Client: The target is an acetyltransferase from Planococcus: MPFVQTERLSLVTFTVEMMQAAIINKSELSSVSSYQVADEYPSELYKEIIPYKLKRYSVYPDEVEWEGIIIHKLDQTIIGDMGFRKTSEEKSQLELGYSIVPSYQGFGYATEMAQAMVKWGLKQKGITSIVASCDSSNIASMRVLQKAGLIEIKEKHDKKYWSIEK

The starting minibinder is: MTEEEAEAVVDGLAKVYLAQSPTGDEYEAREQARDHLKRVIKKGKKLLKSQKQFFTETDLKEAKEVLKVLEKEVKKAKKRKKKKS

Predicted structure:
Amino acid sequence: MPFVQTERLSLVTFTVEMMQAAIINKSELSSVSSYQVADEYPSELYKEIIPYKLKRYSVYPDEVEWEGIIIHKLDQTIIGDMGFRKTSEEKSQLELGYSIVPSYQGFGYATEMAQAMVKWGLKQKGITSIVASCDSSNIASMRVLQKAGLIEIKEKHDKKYWSIEK
Amino acid sequence: MTEEEAEAVVDGLAKVYLAQSPTGDEYEAREQARDHLKRVIKKGKKLLKSQKQFFTETDLKEAKEVLKVLEKEVKKAKKRKKKKS
């Protein structure tokens, strides 16, 4: 996973060991990672998804390095995640995904890390573009993507699709 | 994703359920893996609609490809179970 630093945040690899701990409970994730864990992290929806993603990583072990957890530096706390997926094995395109827990929203953290992550991602070998999507009603996500330099390229079925090219 | 790579993911998911199975029935283990993957897709769609995007559009597309392979494996396992009965 890329190691990315900003003024207020660190992005560290969301390792297989951390993912395994996260589906057990917050205390196990804190123990394995050596960070505090925000109350809302992880989402209950992750409990079904992480086991599936872990089986993917036994097939594509290098892809876990695109998965990051976001650390709030001042209080040494996991407040969310951010990462990339390659959109196909033949494409030089990364899809950005992220989340910040509700209690840490409204401070510009998603924008701060997305700006750094997009810059870092476009420098990676073989990468020529970054894409993302968001629900058409998700004003906050649209602002994050716009401020990270992505441009809306289409809208389909209540989703907006965004892109930035090198 | 190649079909062989999707089969490997399917085998990994089914292995979990087979190890937990009191009967060791591979048809039942594959059915449980299918149901699990259907829940992954359903919950992944919820994350894609919310501000929590741990699960991307690429993840969704790929999970659906894996589900197609798993549906085939469930059918094969059902036929093998019928032949043994």
């Amino acid at each position: 996973m890329p190691f990315v630093q900003t003024e207020r945040l660190s992005l560290v690899t969301f390792t297989v060991e951390m993912m395994q701990a996260a589906i057990i409970n917050k205390s196990e994730l804190s123990s394995v990672s050596s960070y505090q864990v925000a109350d809302e992290y992880p989402s209950e929806l992750y409990k079904e998804i992480i086991p599936y993603k872990l089986k993917r990583y036994s097939v594509y072990p290098d892809e876990v390095e695109w998965e990051g957890i976001i650390i709030h530096k001042l209080d040494q706390t996991i407040i969310g995640d951010m990462g990339f997926r390659k959109t196909s094995e033949e494409k030089s395109q990364l899809e950005l995904g992220y989340s910040i827990v509700p209690s840490y929203q409204g401070f510009g953290y998603a924008t701060e890390m997305a700006q750094a992550m997009v810059k870092w991602g476009l420098k990676q070998k073989g990468i020529t573009s970054i894409v993302a999507s968001c629900d058409s009603s998700n004003i906050a996500s649209m602002r994050v993507l716009q401020k990270a330099g992505l441009i809306e390229i289409k809208e389909k079925h209540d989703k907006k699709y965004w892109s930035i090219e090198k | 994703m190649t079909e062989e790579e999707a089969e490997a993911v399917v085998d990994g998911l089914a292995k979990v359920y087979l190890a937990q199975s009191p009967t060791g029935d591979e048809y039942e283990a594959r059915e449980q893996a299918r149901d699990h993957l259907k829940r992954v897709i359903k919950k992944g769609k919820k994350l894609l609609k919310s501000q929590k995007q741990f699960f991307t559009e690429t993840d969704l597309k790929e999970a659906k490809e894996v589900l197609k392979v798993l549906e085939k494996e469930v059918k094969k396992a059902k036929k093998r179970k019928k032949k043994k009965s």

Consultant: All structures and binding effects here are computed, not measured.

Client: How would you describe the impact of F54I+E62R on binding?

Consultant: Strongly negative, the predictions say. Binder F54 fills a largely hydrophobic pocket including target F14, Y46 and I49; the smaller isoleucine keeps only Y46 of these. E62R replaces salt bridges to target R56 and R85 with likely repulsion from R56, and the binder shifts.

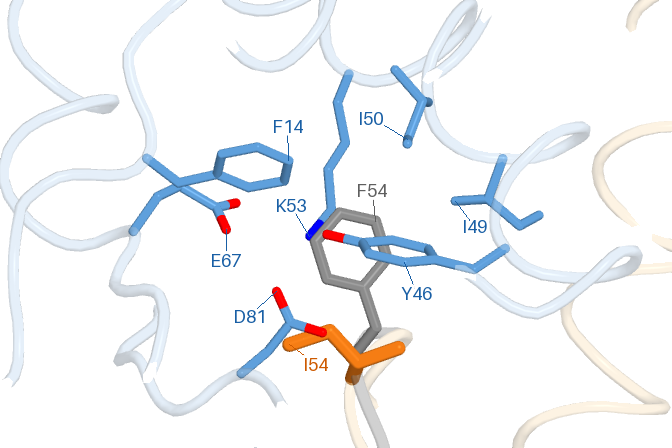
F54I near target F14, Y46 and I49, with the old side chain gray, the new orange and target residues blue. Each close-up shows one of several predicted models, with close polar atoms joined by dashes; some don't hold up in repeat predictions, and the text doesn't count them.

Client: Which binds more tightly, L48I+K52Y+A63L or the starting design?

Consultant: The starting design, by a wide predicted margin. Binder position 63 still touches target Y52, but binder L37 and V40 lose that ring, perhaps displaced by the bulkier leucine. The new tyrosine reaches target Q105.

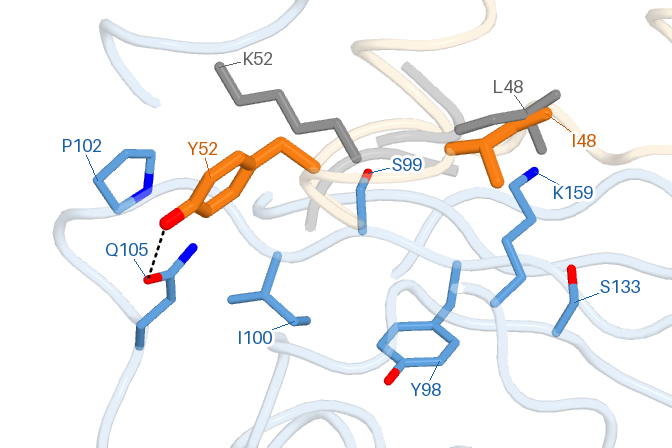
K52Y and L48I near target Y98, Q105 and K159.

Client: True or false: L37A+A63E changes binding very little.

Consultant: False; predicted binding deteriorates sharply. L37A removes a contact with target Y52, while A63E puts a charge against that ring, which probably prefers nonpolar neighbors.

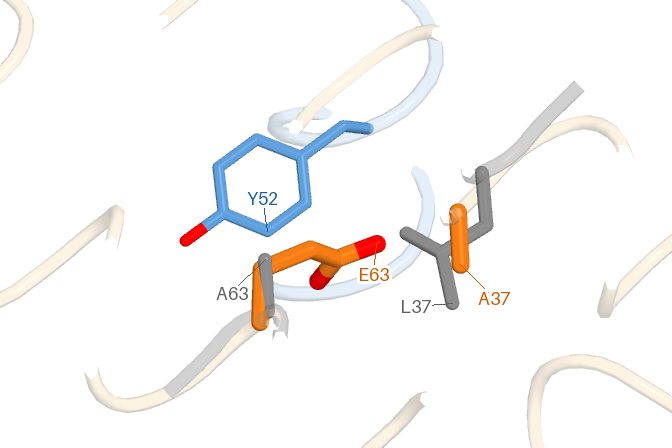
A63E and L37A around target Y52.

Client: What impact does G44N+L48F+F54K have?

Consultant: Negative, most likely. The lysine pairs with target E67 but gives up most of the hydrophobic pocket and approaches positive target K53. Binder F48's new contacts with target S133, C134 and K159 apparently cannot compensate.

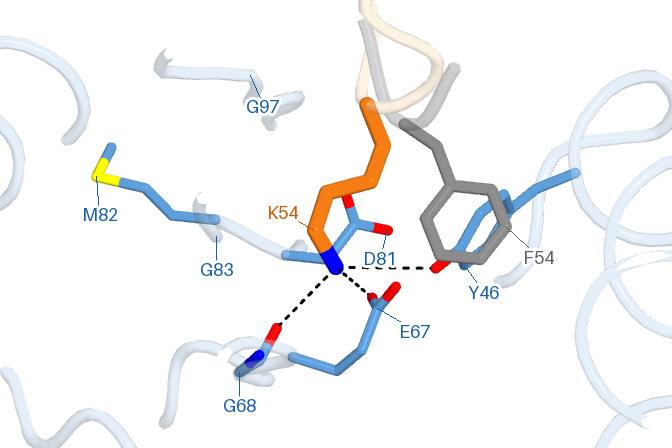
F54K among target Y46, E67 and D81.

Client: Compare E5M+L13Q+T56D with the starting design: which binds more tightly?

Consultant: The starting design is predicted to, by far. Originally, binder E5 hydrogen-bonds to target Y60, L13 lies against target Y52 and K55, and T56 touches target E95. Aspartate might repel E95, but the variant cannot be placed reliably, so the cause is uncertain.

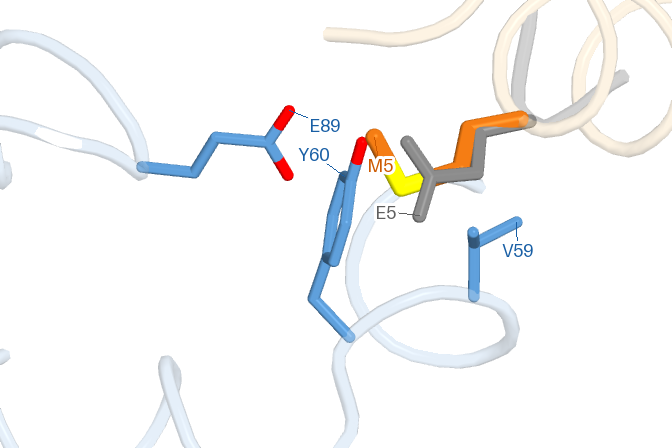
E5M, laid onto the earlier pose, near target V59, Y60 and E89.

Client: True or false: K43V+K52Y+F54R makes little difference.

Consultant: True, as modelled. Arginine trades most of the hydrophobic pocket for a salt bridge to target E67 and packing along target D81, M82 and G83. Valine adds contact with target I49. Gains and losses may cancel, and the starting design stays.

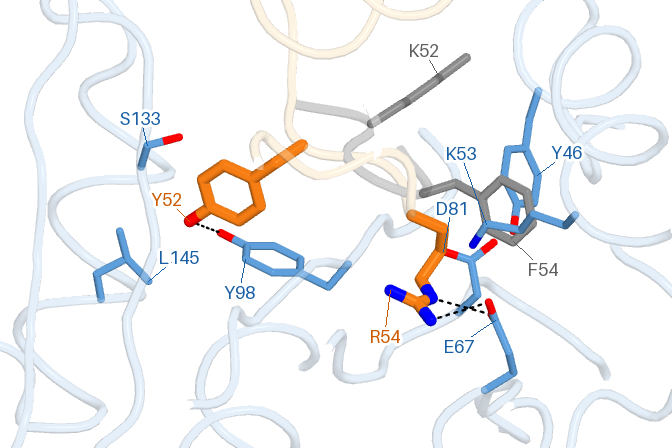
F54R and K52Y near target E67, D81 and Y98.

Client: How does V9Q+L13M affect binding?

Consultant: Negligibly, by prediction, so neither mutation is kept. Binder position 9 moves from target Y52 and V59 to Y60, while methionine preserves leucine's nonpolar contact with target Y52.

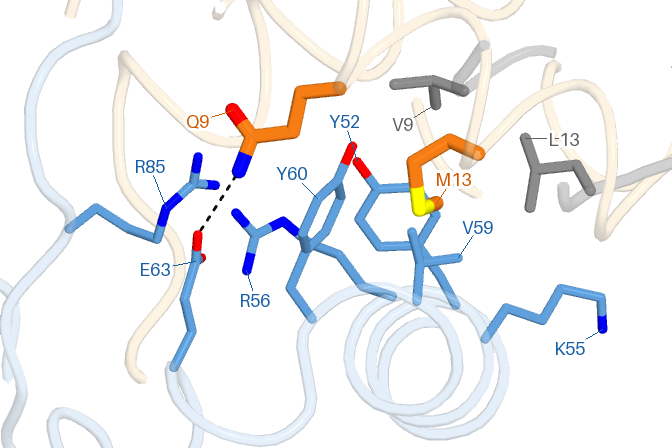
L13M and V9Q near target Y52, R56 and Y60, with the old binder laid onto the new pose.

Client: Which binds better, E5Y+R39A+V40I or the starting design?

Consultant: The predictions favor the starting design. R39A deletes a salt bridge to target E48, and V40I loses target I49. The tyrosine's hydrogen bond to target E63 seems insufficient compensation.

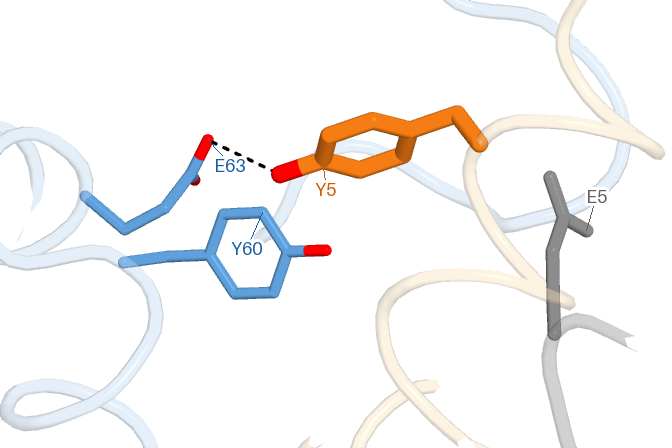
E5Y near target Y60 and E63, with the old binder laid onto the new pose.

Client: True or false: K43D+K46M+D59L leaves binding much the same.

Consultant: False; computed binding falls steeply. D59L removes salt bridges to target K53 and R85, binder positions 43 and 46 let go of target L45, and the binder moves. Repulsion between the new aspartate and target E48 may contribute.

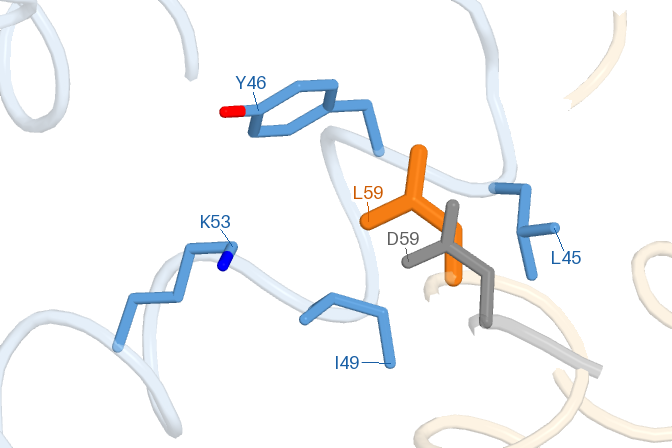
D59L near target L45, Y46 and K53, with the old binder laid onto the new pose.

Client: How would you describe the impact of Q53E+F54G?

Consultant: Positive, most likely; this becomes the best design so far. Binder position 53 exchanges a backbone hydrogen bond with target Y98 for bonds to target S43's side chain and backbone. Glycine vacates the hydrophobic pocket but adds a backbone bond to target D81. Its flexibility may let the loop resettle, though neither mutation is tested alone.

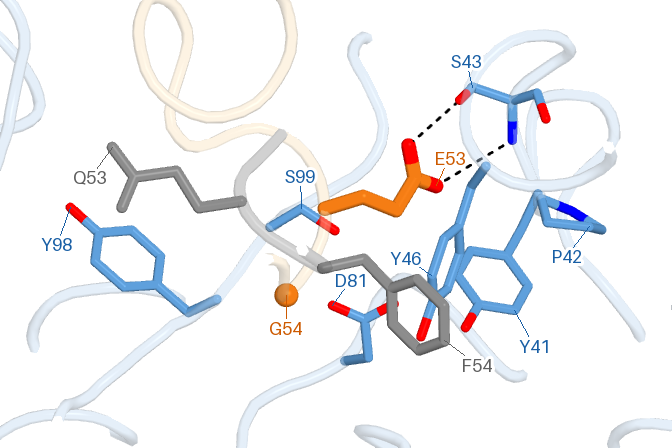
Q53E and F54G near target S43, D81 and Y98.

Client: Add K46Y+G54D to that design: which version binds more tightly?

Consultant: The one without them, by prediction. The aspartate gains a salt bridge to target K53 but sits near target E67 and D81, whose negative charges probably outweigh it. Binder position 46 touches target L45 either way.

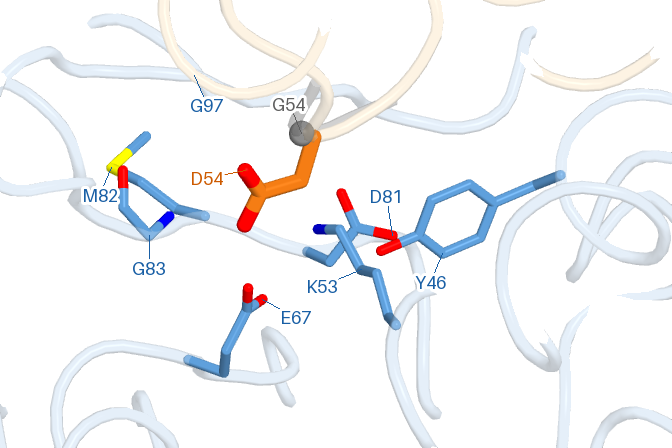
G54D among target K53, E67 and D81.

Client: True or false: against the best design so far, P22E+K52Q+G54F changes binding very little.

Consultant: False; predicted binding improves, and all three carry forward. Phenylalanine returns to a different site, keeping glycine's backbone bonds while resting against target E67, D81, G83, F84, R85 and G97. That filling plausibly helps, though it isn't isolated. Binder Q52 loses the lysine's backbone bond to target S99, binder Q51 gains a hydrogen bond to target S141, and binder E22 makes no lasting contact.

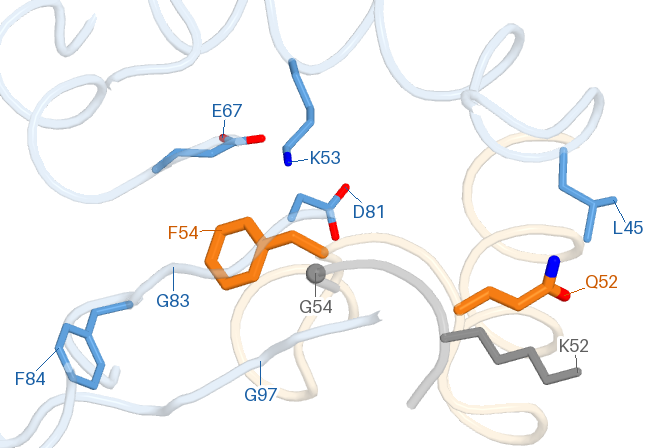
G54F and K52Q near target L45, D81, F84 and G97.

Client: What is the impact of adding A8L+K43A?

Consultant: Positive, in the predictions, so both stay. Alanine gives up a salt bridge to target E48 but nestles against nonpolar target L45 and I49, while binder L47 regains target Y46. A small side chain may let this helix sit better. Binder position 8 only grazes target V59, before and after.

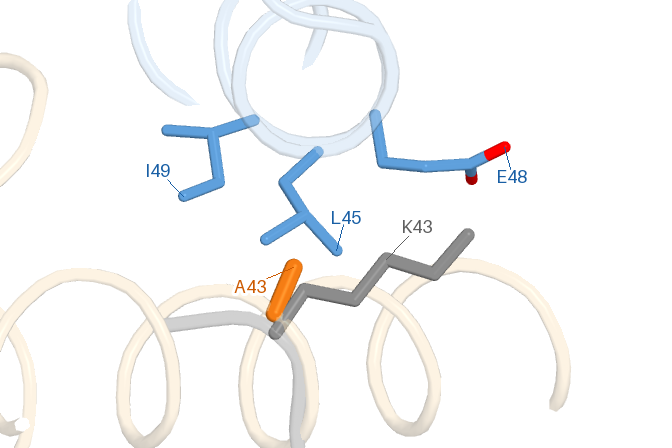
K43A beside target L45, E48 and I49.

Client: Which binds more tightly, E5S+K49Y or the best design so far?

Consultant: The latter, by a large computed margin. Serine keeps the hydrogen bond to target Y60, but K49Y forfeits a salt bridge to target D135. Nearby, binder Q51 loses hydrogen bonds to target Y98, N138 and S141. These polar losses are the likelier cause.

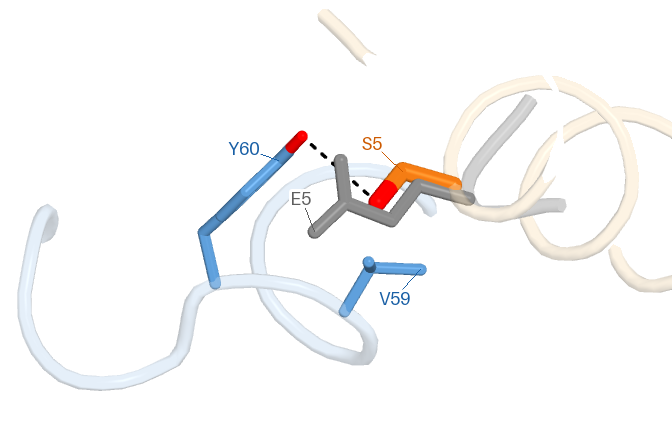
E5S beside target V59 and Y60.

Client: True or false: E53M+F54A+E57D hardly alters binding.

Consultant: False; modelled binding deteriorates. Methionine abandons the bonds to target S43 and moves to target Y98, while alanine loses the ring's packing. The shorter D57 keeps its salt bridge to target K159 but loses a backbone bond to target E95.

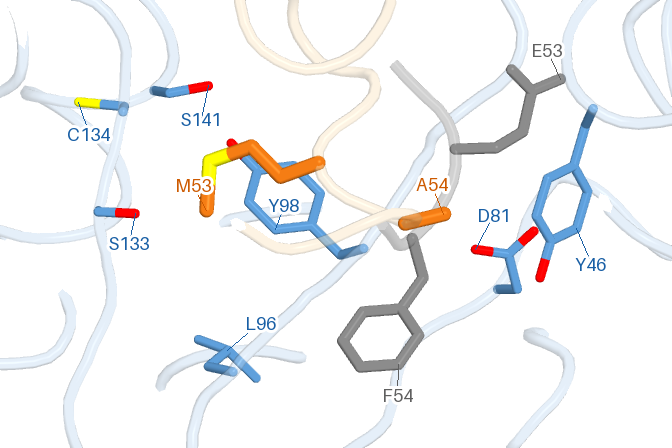
E53M and F54A near target Y46, Y98 and S141, with the old binder laid onto the new pose.

Client: Which design is best overall?

Consultant: The one carrying A8L+P22E+K43A+K52Q+Q53E, with a confidently modelled interface and far better predicted binding than the start: MTEEEAELVVDGLAKVYLAQSETGDEYEAREQARDHLKRVIKAGKKLLKSQQEFFTETDLKEAKEVLKVLEKEVKKAKKRKKKKS

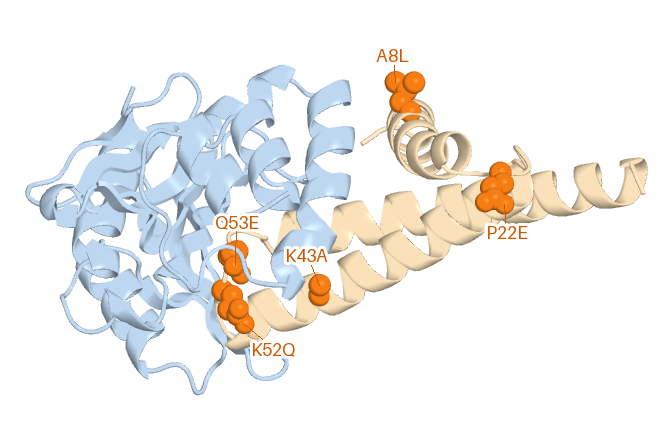
The final complex, target pale blue and binder pale orange, with side chains that differ from the start as orange spheres.

Client: What does this target want from a binder?

Consultant: The mutations come in groups, so individual roles are inferred. The predictions favor nonpolar binder residues against target L45, Y46, I49 and Y52: L13, L37, V40 and L47, with alanine at 43 and 63. Around them, they favor complementary charges: binder R39 with target E48, binder K49 with target D135, and binder D59 and E62 with target R85, E62 also reaching target R56.

In the binder's loop, they favor hydrogen bonding from Q51 and E53, with phenylalanine at 54, although glycine and arginine appear workable there in some combinations. They argue against an acid at binder 54, bulk or charge at 63, and removing or reversing the charges at 39, 49, 59 and 62.